The starting design was an 89-residue helical minibinder directed against N-acetylglucosamine-induced protein 1. All structures and changes in binding described here were predicted by a computational model, and none was observed experimentally.

Target sequence: MGDDPSRDTDSKPDAPPAPEELQFPLTIVDRLVLSQTDEEFKKHDWQELRQIIGRNDLSALKRKPSDLQRYMKWTAEKTTQHGSITNFILANRLPKTWGSPPFVPASLTPLEDGTDYKALLNDWPYGLQEDITHIVVWSRTPIPTDAQTGDLTDESRAQVAEFVKRYFVEALGEGGEEKVLWFKNWVSLQSVRTLEHFHVLVRDVDDDTLERWTGERPKRSG

Starting binder sequence: MSLEDIDLENLTLEDIFRLLQENDGNQEPAREAVQRLLEGNEEQKMFILIAVQQYIVNQLESGDITPEQREFYEKAKEVVNERLKEYFE

Co-folded model of the target and the binder:
């Protein structure tokens, strides 16, 4: 009975599937069945986010159930009105000087030229504790991913990490590294696949700094 | 069912789900989606339709589809958008 069942290579398939292997969207129905109520939902705290991002377990990042429902309805409405979320974002959130994809960036090196990126507050953040702010950085220059995994190449990861250090961490002074997390969703997890972007989460950052980075101030709940 | 078998002037949601099933190597998920569309409450139906809408738009934006597939996805988008309007006020 030679083979040890514990040698089953299934433990290795933690690597994500190829990005072109799109599944029929049945998983949205399964997520709805598994949704908890808002009262049962536990907002992500900073330590949990560090662990999720550190192990690249990005599907564990969740919106509060009612926010997810509103996000999905909003997405459908904007898609119906504008043809796609891509069209909405181009028209309403990004510089008009970018034009339409495929873009013509000022630099082919990601995040090198200040006209090639835009940091914005996320209109639809994950379910985060109140001291955490969700930023999206849009890039006119492609940020290469591995075609097999859909995850960042080593070079791309280093480029984004260096940018995050320069743009966000250093602005926070001493201890800034402890206040910033970032990640890029795999293509299969992205809601907007035709516009290059990644996510930055910041903790305990004041509104003046957020405005300096994004040109926007968080809406204060009334 | 293939694209050449479809009457695009009378395209139904069931036709759309069936054809999307052909692009999925696993037929069980597509069959379950059709059943939930038929038997689910209105909220479940809405979220399925939203998921299908986003899938269709992603295919149209990919640029890696034949002209025949593009014609299908454009028509399917119209059918899904029209049905979704029932949920928007």
């Amino acid at each position: 009975m030679g083979d040890d069942p514990s040698r089953d290579t299934d433990s290795k398939p933690d690597a994500p599937p190829a990005p072109e292997e799109l599944q029929f969207p049945l998983t949205i129905v399964d997520r709805l069945v598994l949704s908890q109520t808002d009262e049962e939902f536990k907002k992500h705290d900073w330590q949990e986010l560090r662990q999720i991002i550190g192990r690249n377990d990005l599907s564990a990042l969740k919106r509060k159930p009612s926010d997810l429902q509103r996000y999905m309805k909003w997405t459908a409405e904007k898609t119906t009105q504008h043809g796609s979320i891509t069209n909405f974002i181009l028209a309403n959130r990004l510089p008009k000087t970018w034009g339409s994809p495929p873009f013509v960036p000022a630099s082919l090196t990601p995040l090198e030229d200040g006209t090639d990126y835009k940091a914005l507050l996320n209109d639809w953040p994950y379910g985060l504790q109140e001291d955490i702010t969700h930023i999206v950085v849009w890039s006119r220059t492609p940020i290469p991913t591995d075609a097999q995994t859909g995850d960042l190449t080593d070079e791309s990861r280093a480029q984004v990490a260096e940018f995050v250090k320069r743009y966000f961490v250093e602005a926070l002074g001493e201890g800034g590294e402890e206040k910033v997390l970032w990640f890029k969703n795999w293509v299969s997890l992205q809601s907007v696949r035709t516009l290059e972007h990644f996510h930055v989460l910041v903790r305990d950052v004041d509104d003046d700094t957020l405005e300096r980075w994004t040109g926007e101030r968080p809406k204060r709940s009334g | 069912m293939s694209l050449e078998d479809i009457d695009l002037e009378n395209l139904t949601l069931e036709d759309i789900f069936r054809l999307l099933q052909e692009n999925d190597g696993n037929q069980e998920p597509a069959r379950e989606a059709v059943q939930r569309l038929l038997e689910g409450n209105e909220e479940q139906k809405m979220f399925i339709l939203i998921a299908v809408q986003q899938y269709i738009v992603n295919q149209l934006e990919s640029g890696d589809i034949t002209p025949e597939q593009r014609e299908f996805y454009e028509k399917a988008k119209e059918v899904v958008n029209e049905r979704l309007k029932e949920y928007f006020e």

The binder's third helix supplied most of the interface. Its F47 and I50 lay against a target helix around M72 and K73, while its Q53, Q54 and E61 formed hydrogen bonds to target T80, T79 and S84/T86, respectively. Helix 4 rested near target T80 and G83, and the first two helices met target F24 and L26. Each mutant was built on the best design so far, the incumbent, and ranked against it for predicted binding. Replacements always refer to the binder.

The first mutant, M46E/A51L/Q54F, altered helix 3, where M46 had touched target K73, A51 had touched target P25, and Q54 had hydrogen-bonded to target T79. It ranked worse. E46 formed a salt bridge with K73 and L51 reached target I28, V29 and M72, but F54 only grazed target L22, and binder contacts with target S84 were lost. The new contacts apparently did not repay the disturbance farther along the helix.

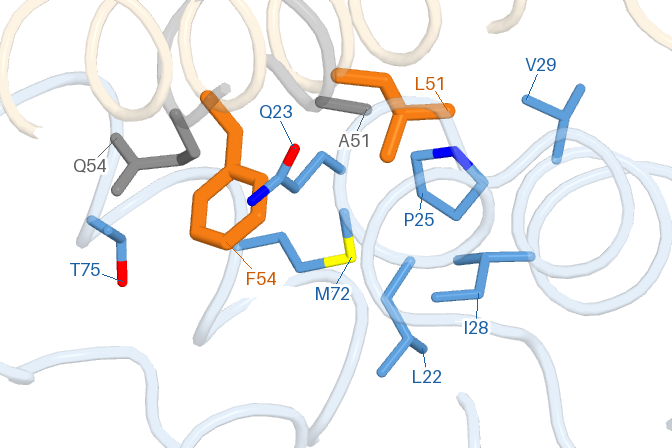
A51L and Q54F near target L22, P25, V29 and M72, with old side chains gray, new ones orange and target residues blue. In every panel, a dashed line is a polar contact in that particular model; only those that persist from model to model count as bonds in the text.

In N26V/F47Y/F88L, the loop residue N26 had lacked a steady contact, F47 had lain against target L32, Q69, M72 and K73, and F88 against target A76 and E77. This mutant ranked better and became the incumbent. V26 met target F24, Y47 touched target L34, Q69 and M72, and L88 kept A76. Covering the F24 ring with a nonpolar valine may have helped, although no replacement was tested alone.

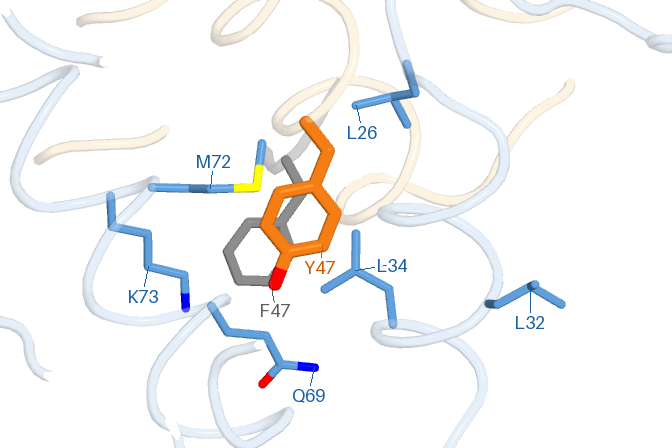
F47Y beside target L32, L34, Q69, M72 and K73.

A51Y/Q53W/V57H/N81Q changed residues facing target P25 (A51), S84 (V57) and, marginally, T80 (N81), together with Q53, which had touched target A76 and T79 and hydrogen-bonded to T80. The result ranked far worse, and the model could not place the binder reliably. Three bulky rings on one helical face may have prevented a close approach.

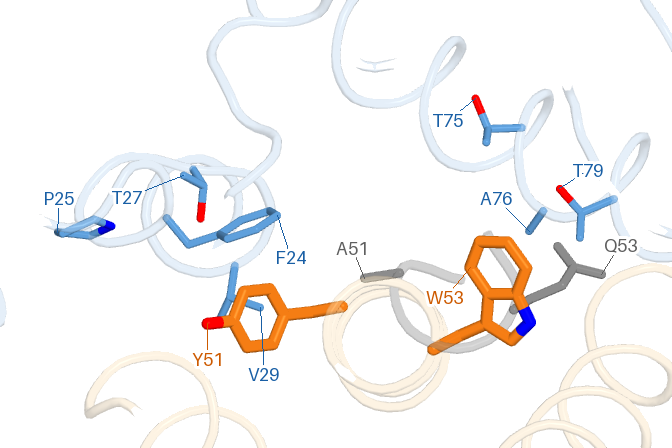
A51Y and Q53W with target F24, P25, A76 and T79.

Next came V26L/Y55A/V57W/E61Q. V26 had touched target F24, Y55 had no stable partner, V57 had rested on target S84, and E61 had hydrogen-bonded to S84 and T86. The mutant ranked far worse. In a shifted pose, L26 touched target E20 and F24, A55 brushed target P25, W57 lay on target T79 and G83, and Q61 scarcely reached S84. The bulk of tryptophan and the loss of the carboxylate's hydrogen bonds were both plausible causes.

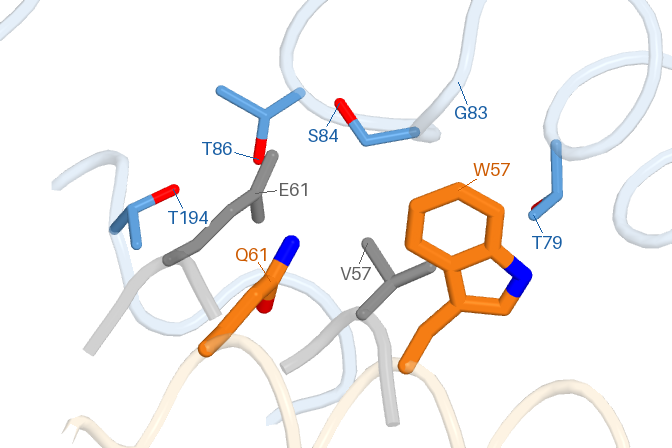
V57W and E61Q near target T79, G83, S84 and T86.

V26E/I50Y/E61N/L88S replaced the nonpolar residues on target F24 (V26), M72 and A76 (I50) and A76 (L88), and shortened the partner of target S84 and T86 (E61). It ranked far worse, with no dependable binding arrangement. Polar groups at formerly hydrophobic contacts, crowding by tyrosine or the short reach of asparagine could each have contributed.

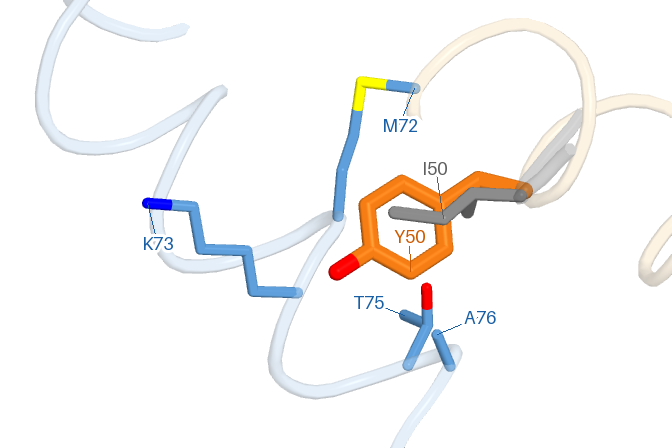
I50Y, laid onto the earlier design's pose, beside target M72, K73, T75 and A76.

In E28D/I50V/A51S/K77R, E28 had been free of steady contacts, I50 had touched target M72 and A76, A51 target P25, and K77 had hydrogen-bonded to the backbone of target G83. The ranking was about the same, so the incumbent stayed. D28 remained unengaged, V50 touched target M72 and T75, and S51 and R77 made only glancing contacts. These conservative replacements seemed to be accommodated without adding anything.

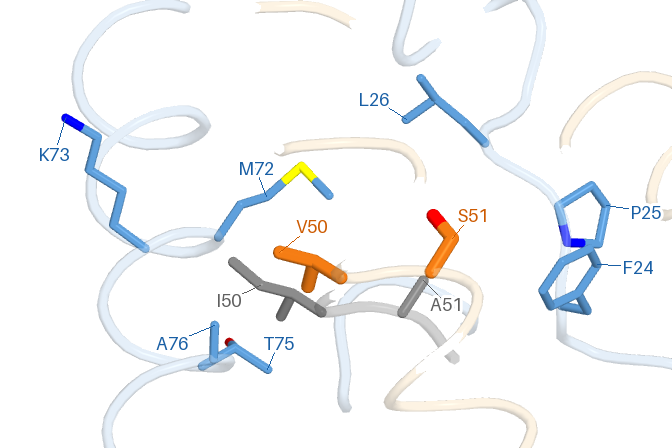
I50V and A51S with target P25, M72, T75 and A76.

R36D reversed the charge of a helix 2 residue that had no consistent target contact. The mutant ranked level with the incumbent and was not kept. The pose moved, but D36 also found no partner, which probably explained why its charge mattered little.

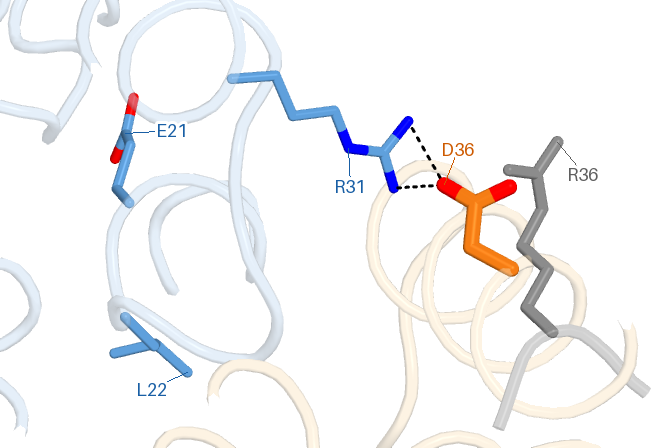
R36D with target E21, L22 and R31.

Q53R lengthened and charged the helix 3 residue that had lain on target A76 and T79 and hydrogen-bonded to T80. It ranked far worse. R53 retained those contacts and added a hydrogen bond to the A76 backbone, but the pose shifted and binder Q54 and K77 lost their hydrogen bonds to target T79 and G83. The site probably suited glutamine's length and neutrality, and accepted arginine only by displacing the binder.

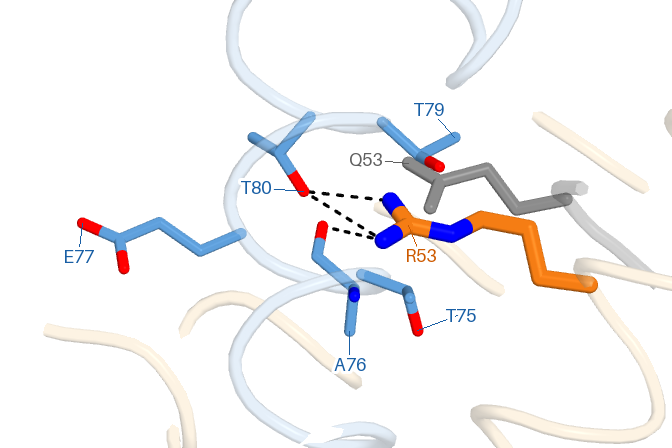
Q53R against target A76, T79 and T80.

A33P/Q53N/L88F combined changes at A33, which had no steady partner, Q53, which had bonded to target T80, and L88, which had touched target A76. This mutant ranked far worse and yielded no trustworthy pose. Proline could have disrupted helix 2, and asparagine may have been too short to reach T80. F88, already present in the starting design, was a less likely cause.

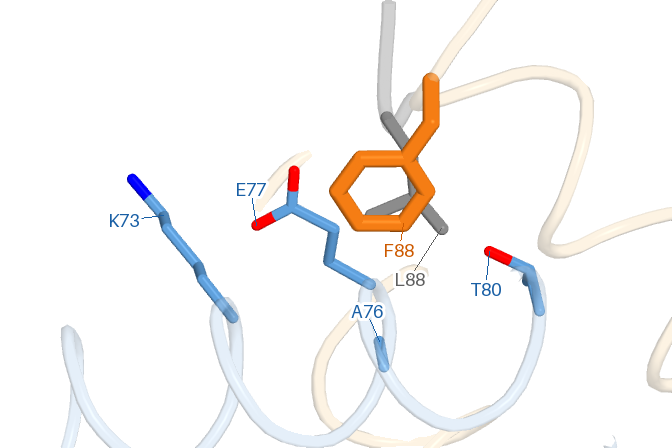
L88F near target K73, A76, E77 and T80.

V52L enlarged a helix 3 side chain that had rested against target F24. It ranked better and was carried forward. L52 stayed on F24, while binder A33, E32 and Y47 gained contacts with target F24, L26 and V29, respectively. Some contacts disappeared, including the hydrogen bond from binder K77 to target G83. The longer leucine probably filled the space beside the aromatic ring more completely.

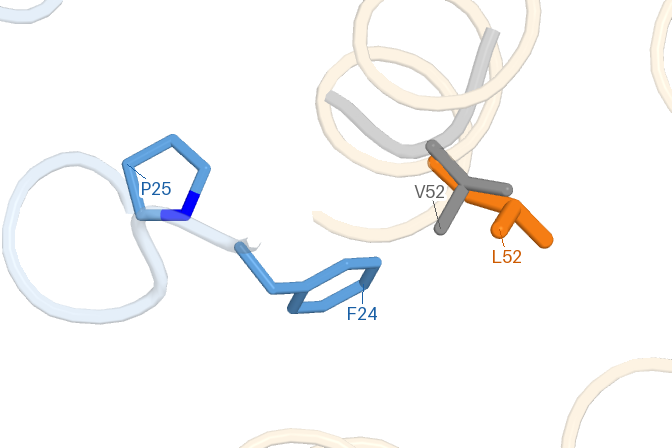
V52L beside target F24 and P25.

In R18L/R36I/E86P, neither R18 in helix 1 nor E86 in helix 4 had held a target contact, whereas R36 had by now formed a salt bridge with target D30. The ranking did not appreciably change, and the incumbent was retained. None of the new residues engaged the target steadily. The pose shifted and binder E32 paired with target R31, so the D30 bridge appeared dispensable or replaceable.

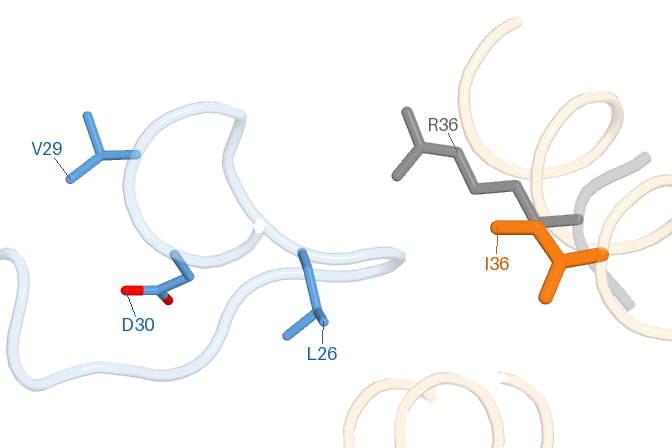
R36I near target L26, V29 and D30.

F17Y/A33R/M46D made three nonpolar residues more polar: F17 had touched target F24, A33 target F24 and L26, and M46 target K73. The mutant ranked worse. All three positions lost their contacts and the binder moved, with D46 forming no salt bridge to K73. Loss of nonpolar cover around F24 was a likely contributor, though an acid at position 46 had also featured in an earlier poorer mutant.

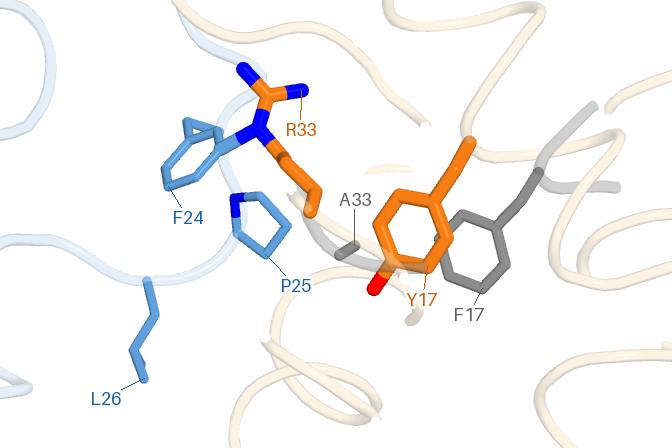
A33R and F17Y with target F24, P25 and L26.

Q27H/V34H/K77F/N81T altered two helix 2 residues without steady contacts and two in helix 4, where K77 had grazed target G83 and N81 had touched target T80. It ranked better, replacing the incumbent. Neither histidine engaged the target, T81 stayed on T80, and F77 lay against target T79 and G83. Glycine leaves its backbone exposed to a flat ring, which made F77 a plausible source of the gain, but its effect was not isolated.

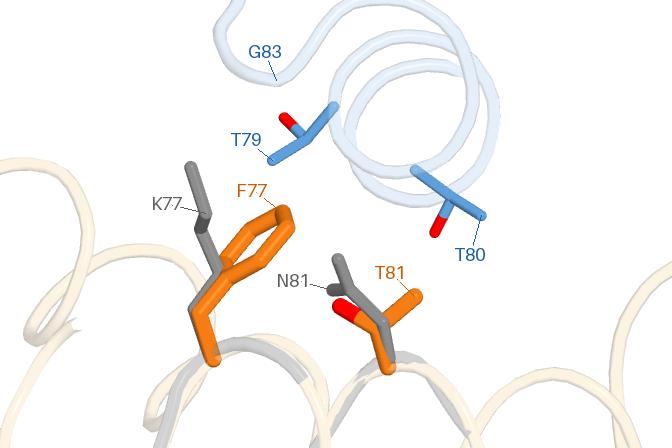
K77F and N81T against target T79, T80 and G83.

L52R put a charged side chain in place of the leucine on target F24. The mutant ranked worse. R52 made no steady contact, the pose shifted, and binder E32, A33 and I48 lost target L26, F24 and V29, respectively. Together with V52L, this suggested that hydrophobic bulk at position 52 helped seat the surrounding residues.

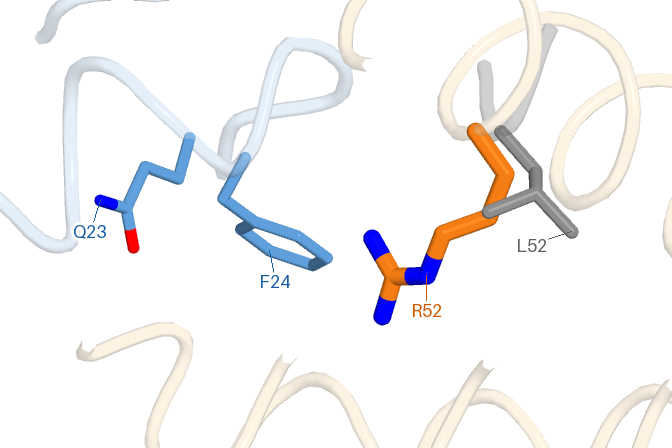
L52R near target Q23 and F24.

N58E added a negative charge at a helix 3 position that had lacked a regular partner. It ranked on a par with the incumbent and was set aside. E58 formed a salt bridge with target R7, while binder Q54 lost its contacts with target T75 and T79. The gain and loss may have cancelled, or both may have mattered little.

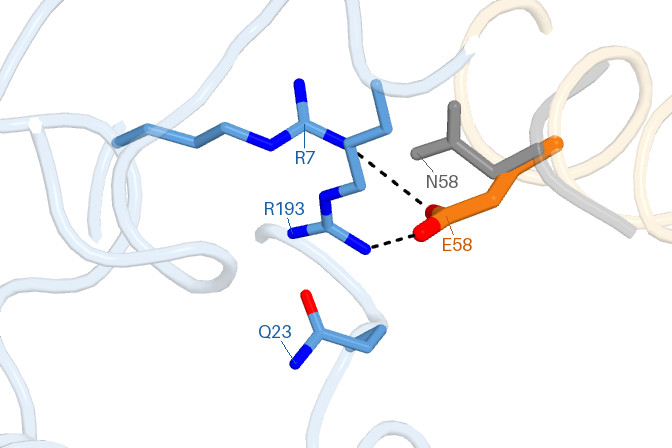
N58E with target R7, Q23 and R193.

In L20V/R36K/A51R, L20 of helix 1 had no remaining steady contact, R36 had paired with target D30, and A51 had lain against target F24 and P25. This combination ranked worse. V20 brushed F24, K36 was unengaged, and R51 took over the D30 bridge while touching target F24 and M72. The binder shifted and lost contacts with target L26 and V33, consistent with there being little room at position 51.

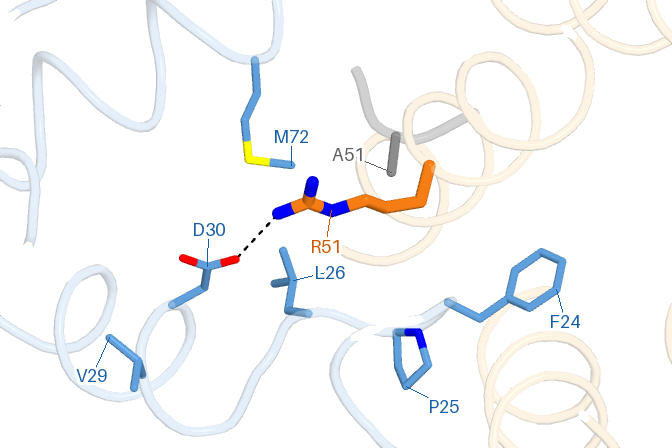
A51R among target F24, P25, D30 and M72.

G25A/P29A/R36I/Y47F changed the loop residue G25, which had grazed target L22, along with P29 on target F24, R36 on target D30, and Y47 on target V29 and L32. The ranking was essentially unchanged, leaving the incumbent in place. A25 and I36 made marginal contacts, A29 met target L26, and F47 regained its starting contacts. Either aromatic residue seemed acceptable at position 47, and the D30 bridge again seemed optional.

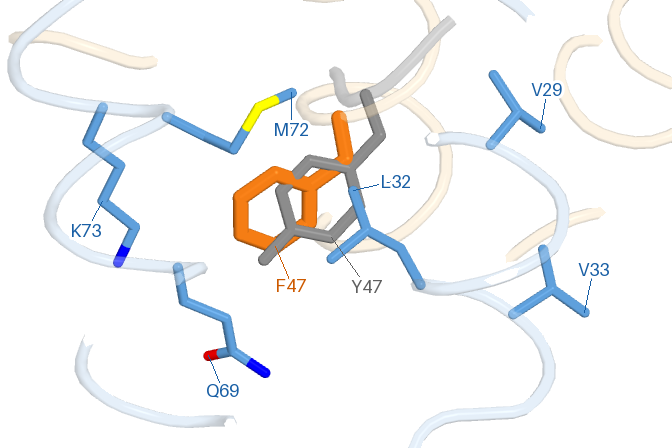
Y47F beside target L32, Q69, M72 and K73.

The best design overall carried N26V, Q27H, V34H, F47Y, V52L, K77F, N81T and F88L. It ranked far better than the starting design for predicted binding, and its interface was modelled with confidence.

Final binder sequence: MSLEDIDLENLTLEDIFRLLQENDGVHEPAREAHQRLLEGNEEQKMYILIALQQYIVNQLESGDITPEQREFYEKAFEVVTERLKEYLE

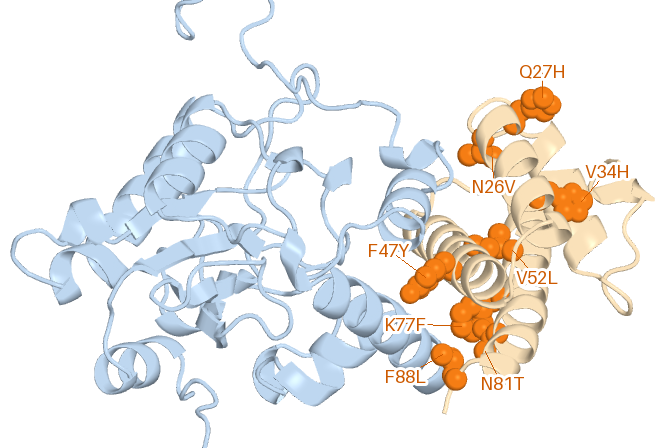
The final complex, with the target pale blue, the binder pale orange and side chains that differ from the start as orange spheres.

The predictions favored a binder whose third helix joined a hydrophobic patch around target F24, P25 and V29 to the polar stretch from target T79 to T86. At the hydrophobic end they favored leucine at binder position 52, the only improvement traced to a single replacement, with nonpolar neighbors at 29 and 33. Position 51 appeared to need a small residue, since serine was tolerated while every mutant carrying leucine, tyrosine or arginine there ranked worse. Phenylalanine or tyrosine at 47 suited target L32, and isoleucine or valine at 50 suited target M72.

At the polar end, the predictions favored Q53 against target T80, where arginine alone was very costly. Evidence from combined replacements also supported V57 on target S84, E61 bonded to target S84 and T86, and F77 and T81 over target T79, T80 and G83. They disfavored arginine at 52 and, less certainly, acids at 46, large rings at 50, 53 or 57, and proline or arginine at 33. No mutant that added a salt bridge through a replaced residue ranked better, so close nonpolar fit and preservation of the hydrogen bonds from Q53 and E61 appeared more useful than additional charge pairs.